Shaping a minibinder for a Nocardioides SRPBCC domain

The chemical problem at this site was to cover a mixed surface. On our target, an SRPBCC domain-containing protein from Nocardioides, aromatic and aliphatic side chains lay among polar helix residues and acidic loops, and a partner had to bury the greasy parts without stranding the charges. Every structure and verdict here was computed, with the labels drawn from assessments of predicted interfaces rather than from measurement.

The target sequence: MSRTDQPFSVAYSLSRLLPADPCAVFAAWTTATGLAAWLGPEEYDVPSGRAVMDARAGGTWGLVMVAPDGSESRLGGKVREVDHPRRLVLTTGDPANTAGDTASVVTLQLVSAGDGTSMHFHQAGVNTSSEHAEQARQGWLHFFDRLERHLRST

The starting binder, of 69 residues: QKEEEKIRKQLEKMLKAMEKSGFEKLAEKIKEKIEKDPSFKNLKRLLHRLWLAFFFHFIDAEAIEKILQ

Predicted structure:
Amino acid sequence: MSRTDQPFSVAYSLSRLLPADPCAVFAAWTTATGLAAWLGPEEYDVPSGRAVMDARAGGTWGLVMVAPDGSESRLGGKVREVDHPRRLVLTTGDPANTAGDTASVVTLQLVSAGDGTSMHFHQAGVNTSSEHAEQARQGWLHFFDRLERHLRST
Amino acid sequence: QKEEEKIRKQLEKMLKAMEKSGFEKLAEKIKEKIEKDPSFKNLKRLLHRLWLAFFFHFIDAEAIEKILQ
Repeated sequence: MSRTDQPFSVAYSLSRLLPADPCAVFAAWTTATGLAAWLGPEEYDVPSGRAVMDARAGGTWGLVMVAPDGSESRLGGKVREVDHPRRLVLTTGDPANTAGDTASVVTLQLVSAGDGTSMHFHQAGVNTSSEHAEQARQGWLHFFDRLERHLRST
Repeated sequence: QKEEEKIRKQLEKMLKAMEKSGFEKLAEKIKEKIEKDPSFKNLKRLLHRLWLAFFFHFIDAEAIEKILQ
């Protein structure tokens, strides 16, 4: 099966009602300690001391995820836009290539919703398969469950 | 028990999606890894590594295979 070279042919959106105000949700995304607390599979350790989140246009973000067997996975990218507490745009990188190549663009928009926040999440990547987007979407749904638990504990 | 059932279902969905998206050979290799070690720990390990691979939009089977080692 061949893939076509079509920019943004694979994109999806998610909306999630979260039990915290927009500033708290924004902090969970835009601080190293916040990101390290929720981003990644449940069994992984994400040391906040090895996390970076420079929440400004042109900044860098990154995490090290440590699996139970001690193996490490690195996630990261660039921060493109920060409009506290409303909007964040960041990129993700190819874990095999950390030279700054963009694998996807994540866009968050946060809107106050009663006592909580309606978080609109959008991710667009360079791959061309809707099946790959569904895999990514399922991963984010799992991570958002962790985000919700993190917000409830703070 | 409940968590194991959820992990198994999610892994099965992912394998089916891989078969539909041009990763049939890799899906077969993962099925072989499951057959060799069907423990819940291994199922969870495989699913979580696949989530990481697809979380960042990897479409290169060789790179995904490395992550699954």

The starting binder could not be placed on the target with confidence. Each design mutated the incumbent, meaning the best binder up to that point.

Glu3Asp+Phe54Glu+Phe55Tyr ranked worse than the start. It shortened an acid in the binder's first helix and made two positions in its third helix more polar. With neither binder reliably docked, contacts offered no explanation.

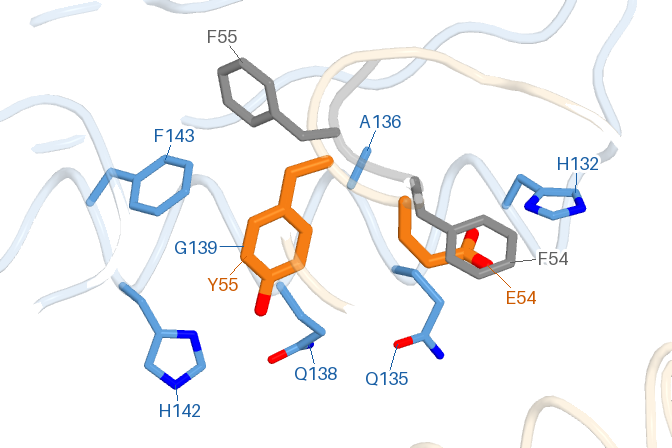
Phe54Glu and Phe55Tyr with target Gln135, Gly139 and Phe143; in the close-ups, old side chains are gray, new ones orange and target residues blue. The close-ups each come from a single predicted structure, whose polar contacts are dashed; the text goes by what most predictions agree on, which may be fewer bonds.

Leu52Met+Phe55His+Phe56Lys was also predicted to be harmful. Two rings on the third helix gave way to polar groups, perhaps costing useful hydrophobic surface, but the placement remained uncertain.

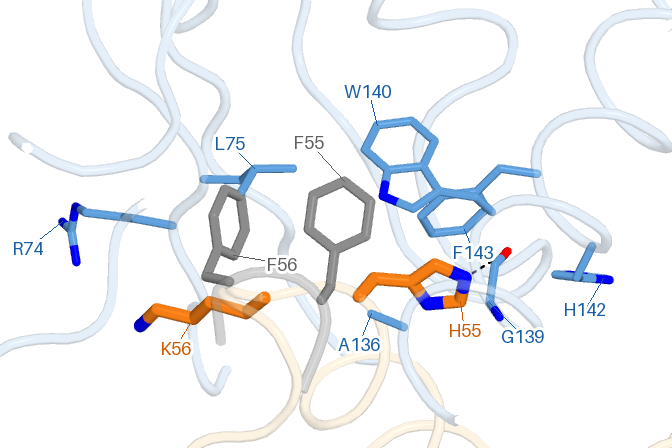
Phe55His and Phe56Lys with target Leu75, Trp140 and Phe143.

Ser21Asp+Arg49Lys ranked better and became the incumbent. A credible pose appeared, with binder Asp21, on the first helix, hydrogen-bonded to target Ser129 and His132. On the third helix, Lys49 formed a salt bridge with target Asp69 and a hydrogen bond with Ser71. Either polar anchor, or both, could have settled the binder.

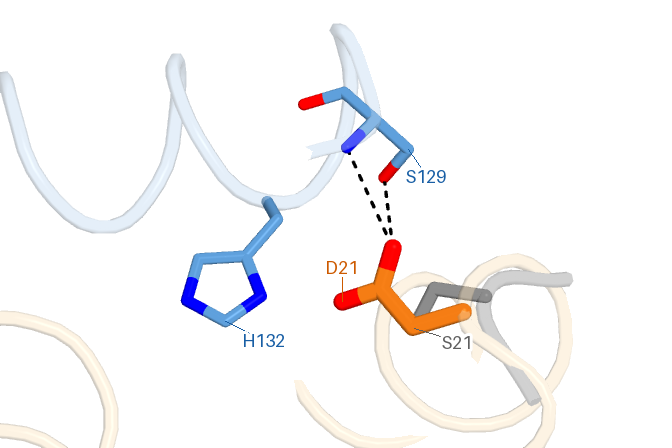
Ser21Asp with target Ser129 and His132, the old binder laid onto the new pose.

Met14Ile, in the first helix, ranked about level and was not kept. Both side chains rested against target Gln135, and binder Phe55's loss of contact with target Gly139 made little apparent difference.

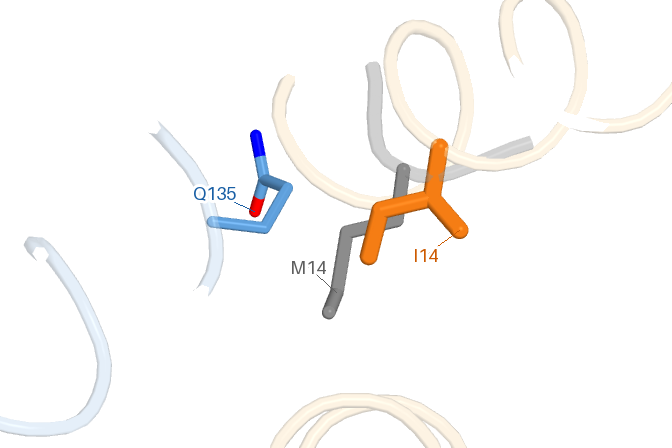
Met14Ile with target Gln135.

Asp21Tyr+Phe55Trp+His57Phe ranked far worse, and the pose became unreliable. The binder gave up Asp21's carboxylate and the loop residue His57, which had hydrogen-bonded to the backbone of target Arg74. Tryptophan may also have been too bulky where Phe55 had met target Ala136 and Gly139.

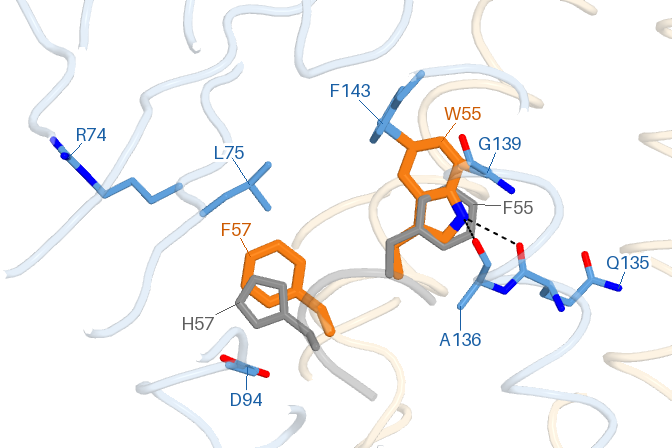
Phe55Trp and His57Phe with target Arg74, Leu75, Ala136 and Gly139.

Lys20Ala+His48Asp+Phe58Val was predicted to be helpful and was carried forward. Binder Ala20 still touched target Glu131 but lacked lysine's salt bridge. Asp48 kept histidine's place against target Pro41 and Tyr44, now uncomfortably near Glu43, while Val58 lost the ring's contacts with target Ser104, Gln123 and Gly125. These local changes looked like losses, so the gain may have come from the accompanying shift in pose, which brought binder Phe55 to target His132 and binder Phe56 to target Gly139.

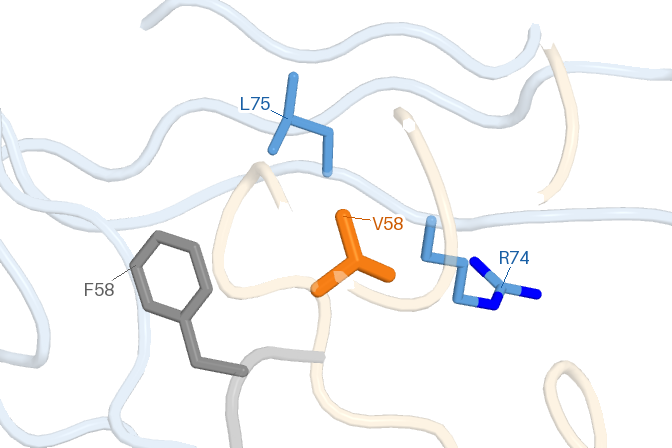
Phe58Val with target Arg74 and Leu75, the old binder laid onto the new pose.

Met14Asn+Asp21His+His57Asn ranked much worse, with no dependable docking. Binder His57 had only grazed the target, so losing Asp21's hydrogen bonds or Met14's packing against target Gln135 seemed the likelier cause.

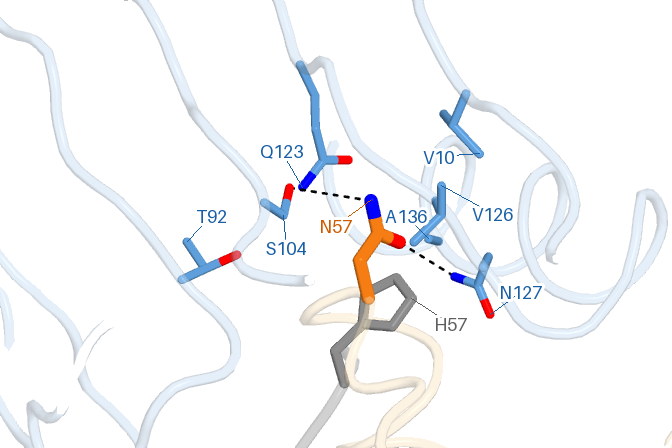
His57Asn with target Thr92, Ser104 and Gln123.

Leu52Phe+Phe54Ile was predicted to be very harmful, and again no pose could be trusted. Binder Leu52 had nestled among target Pro41, Tyr44, Met65 and Phe143, while binder Phe54 lay against target His132. Both replacements were hydrophobic, which suggested that shape mattered too.

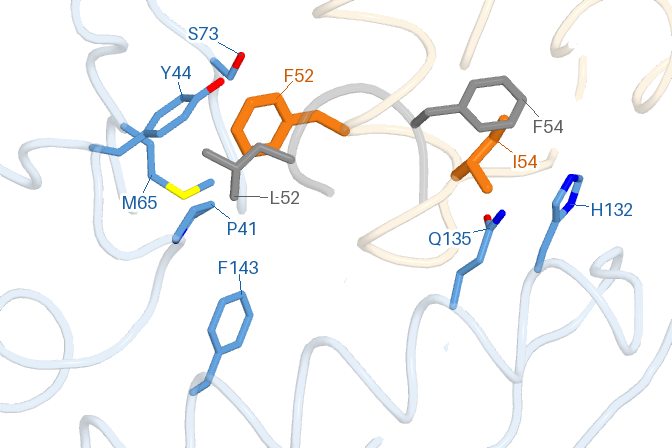
Leu52Phe and Phe54Ile with target Tyr44, Met65, His132 and Phe143.

Arg45Leu+Leu52Phe+Lys66Gln ranked far below the incumbent. In a shifted pose, binder Phe52 reached target Ser73 but lacked leucine's contact with Phe143. Binder Leu45 set a nonpolar group against target Asp69, which arginine had just brushed, and position 66 stayed clear. Suspicion fell on Phe52, although it was never tested alone.

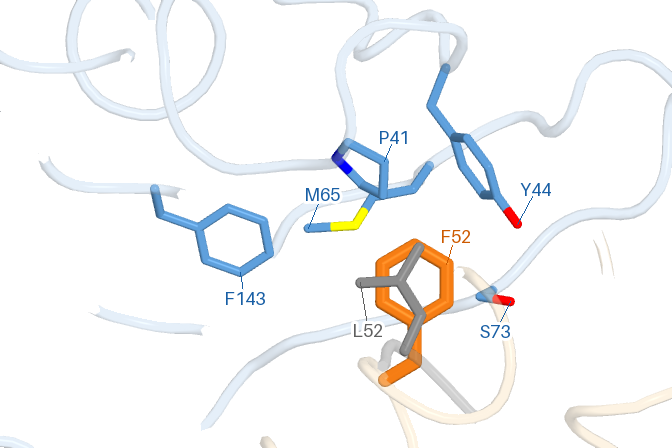
Leu52Phe with target Pro41, Tyr44, Met65, Ser73 and Phe143.

Met14Ile+Phe55Ala+Ala63Lys ranked better and took over as incumbent. Binder Phe55 had leaned on target His132 and Gln135. After another shift in pose, Ala55 sat against target Trp140 and Phe143, its backbone hydrogen-bonded to Gln123 and Trp140. Binder Ile14 stayed on target Gln135, and Lys63, in the fourth helix, made no lasting contact. The small alanine plausibly let the backbone settle against the target's rings, though it was not isolated.

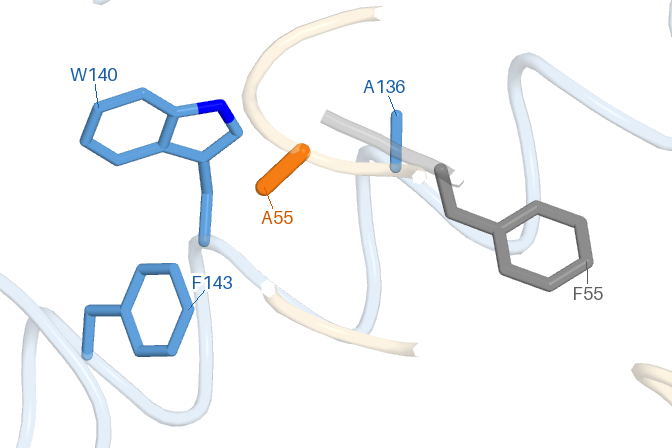
Phe55Ala with target Ala136, Trp140 and Phe143, the old binder laid onto the new pose.

Arg45Tyr+Asp48Ser+Ile59Val was predicted to be harmful. Binder Tyr45 hydrogen-bonded to target Asp69 and Ser71, but arginine's salt bridge to Asp69 vanished, as did binder Lys49's links to both residues. Ser48 traded contact with target Tyr44 for a hydrogen bond to Glu43, and Val59 stayed against target His132. The new hydrogen bonds apparently did not repay the lost charge pairs.

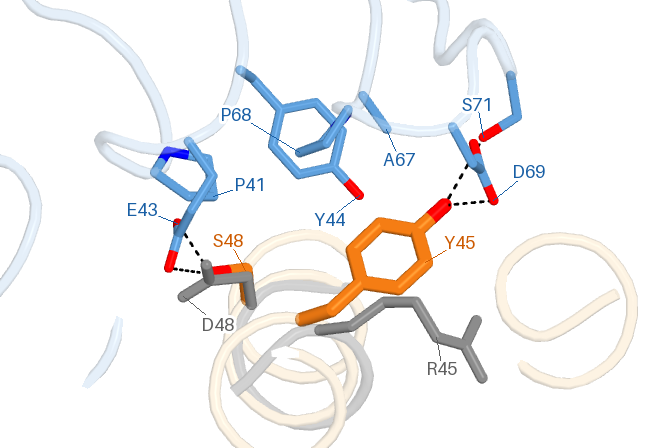
Arg45Tyr and Asp48Ser with target Glu43, Tyr44, Asp69 and Ser71.

Lys13Pro ranked better and was adopted. Proline lay against target Gln135, which lysine had scarcely reached. Binder Gln10 lost its hydrogen bond to that residue, but binder Phe54 gained a backbone hydrogen bond to target His132, and binder Lys63 paired with target Asp94. Proline usually strains a helix, so a small adjustment of the first helix may have helped here.

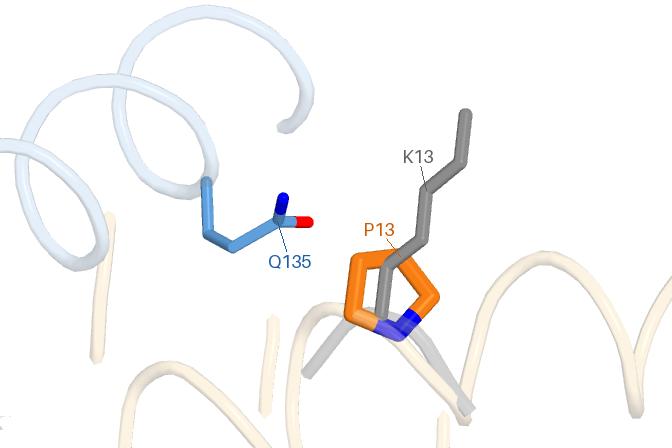
Lys13Pro with target Gln135.

Leu47Arg+His57Gly was predicted to be helpful, giving a new incumbent. Binder Arg47 just brushed target His142, where leucine had made no steady contact. Gly57 surrendered histidine's broad packing and its hydrogen bond to target Gln123. Meanwhile binder Trp51 gained a hydrogen bond to target Gln135 and contact with Gln138, and binder Asp48 was no longer close to target Glu43. A smaller, more flexible loop residue may have let the third helix seat better.

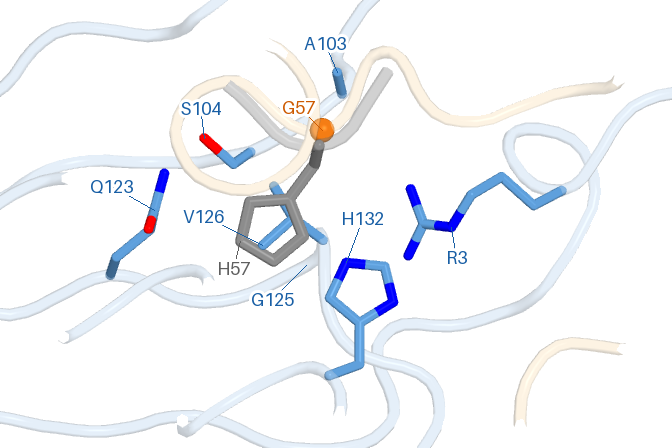
His57Gly with target Ala103, Ser104, Gln123 and His132.

Lys44Arg, on the third helix, was predicted to be harmless but no help, so the incumbent stood. Lysine's salt bridge to target Glu43 faded to a glancing contact, suggesting that little depended on it.

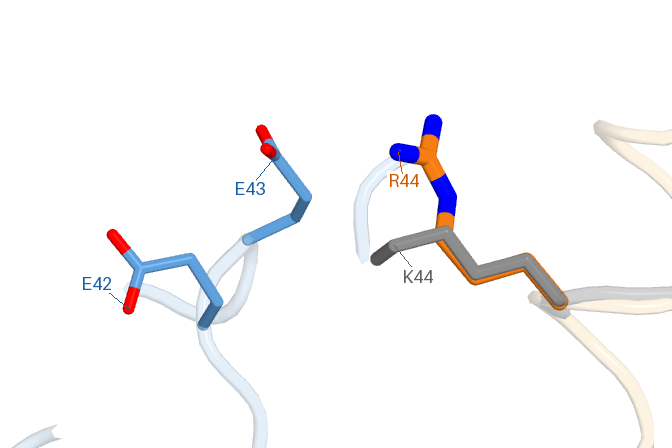
Lys44Arg with target Glu42 and Glu43.

Arg45Lys+Asp48Pro ranked far worse. Binder Lys45 only skimmed target Asp69, where arginine had rested. Pro48 still met target Pro41 and Tyr44, but the binder lost contacts from Lys44, Trp51 and Leu52 to target Glu43, Gln138 and Phe143, respectively. Unlike Pro13, this proline sat within the main contact helix and may have distorted it.

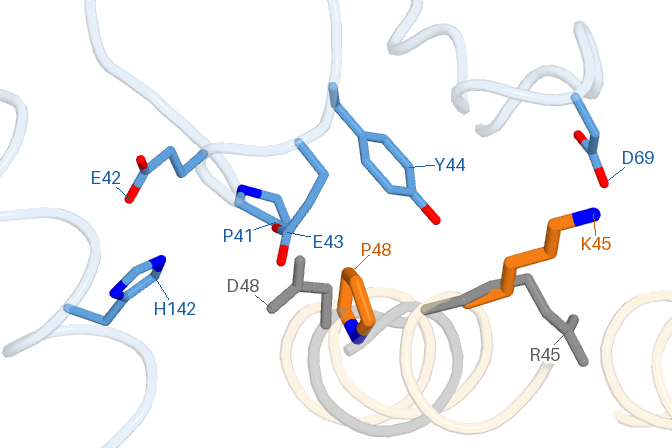
Arg45Lys and Asp48Pro with target Pro41, Glu43, Tyr44 and Asp69.

For Arg47Phe+Phe54Tyr, the prediction was strongly harmful. Binder Phe47 found no stable partner, while Tyr54 kept phenylalanine's contacts with target His132 and Gln135 and added a backbone hydrogen bond to Ala136. Binder Trp51 lost its hydrogen bond to target Gln135, and binder Arg45 and Asp48 left target Asp69 and Pro41. These scattered losses only partly explained so large a drop.

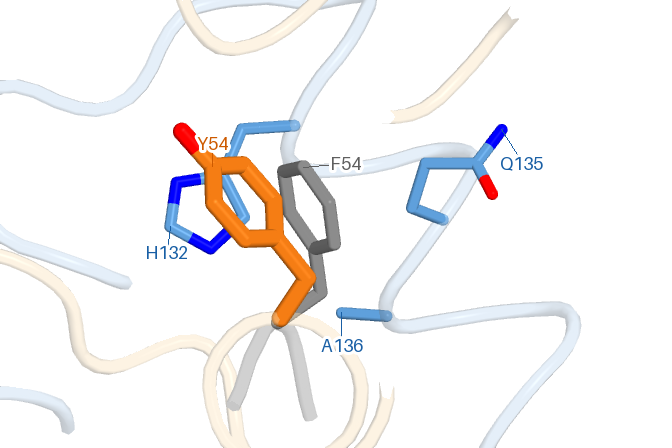
Phe54Tyr with target His132, Gln135 and Ala136.

Ala55Glu+Phe56Leu also ranked much worse. Binder Phe56 had filled a pocket of target Leu39, Trp61, Leu75, Thr92 and Trp140, whereas leucine kept only the Leu75 contact and a backbone hydrogen bond to Thr92. Binder Glu55 brought a charge against target Trp140 and Phe143 and lacked the backbone hydrogen bond to Trp140. An underfilled pocket and a poorly solvated acid were both plausible costs.

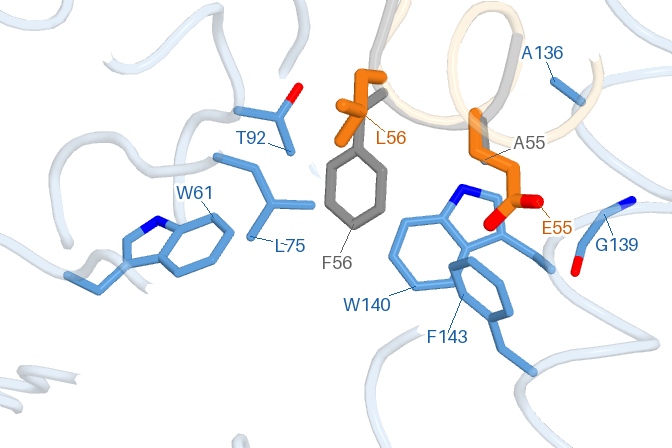
Ala55Glu and Phe56Leu with target Trp61, Leu75, Trp140 and Phe143.

Leu26Gln+Lys44Arg+Leu52Ile ranked better and was kept. Binder Gln26, in the second helix, stayed off the target, and Arg44, neutral when tried alone, preserved the salt bridge to target Glu43. Ile52 held target Tyr44 and Met65, gained Pro41 and released Leu75 and Phe143, while binder Phe56 picked up target Met65 and Phe143. Isoleucine may have made room for that ring, although the credit could not be separated.

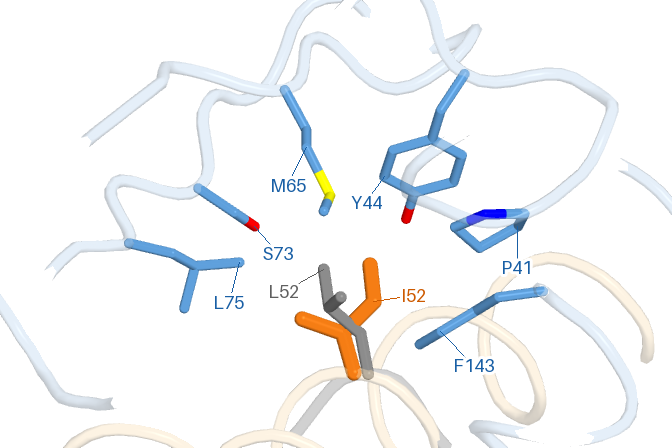
Leu52Ile with target Pro41, Tyr44, Met65, Leu75 and Phe143.

That design was the overall best, ranking far above the start with a confidently predicted interface.

Its sequence: QKEEEKIRKQLEPILKAMEADGFEKQAEKIKEKIEKDPSFKNLRRLRDKLWIAFAFGVIDAEKIEKILQ

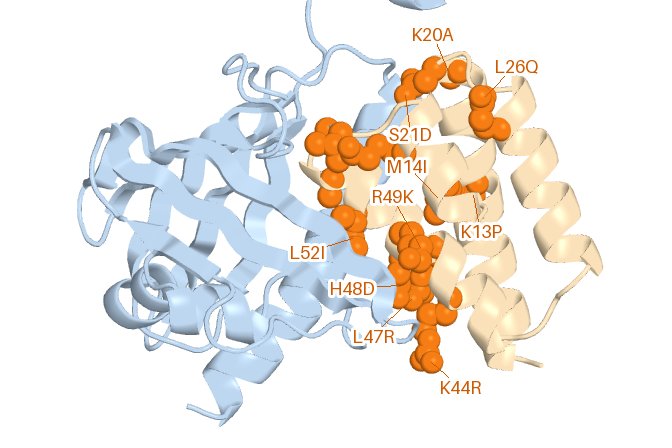
The final complex, with the target pale blue, the binder pale orange and side chains that differ from the start as orange spheres.

The predictions favored a hydrophobic center carried by the binder's third helix. It had a large ring, Phe56, in the target pocket around Trp61, Leu75 and Trp140, a small Ala55 against target Trp140 and Phe143, and an aliphatic residue at 52 against target Tyr44 and Met65. Binder Trp51 and Phe54 covered the target helix from His132 to His142, helped by Ile14 and Ala17 at target Gln135, and the following binder loop did well with small residues at 57 and 58.

At the rim, the predictions favored complementary polar groups: binder Asp21 for target Arg3, Ser129 and His132, and binder Lys49 and Lys63 for target Asp69 and Asp94. They argued against replacing Asp21 or Phe54, or putting proline at 48, a ring at 52, bulk or charge at 55, or leucine or lysine at 56, though each of those warnings came from mutations tested in combination.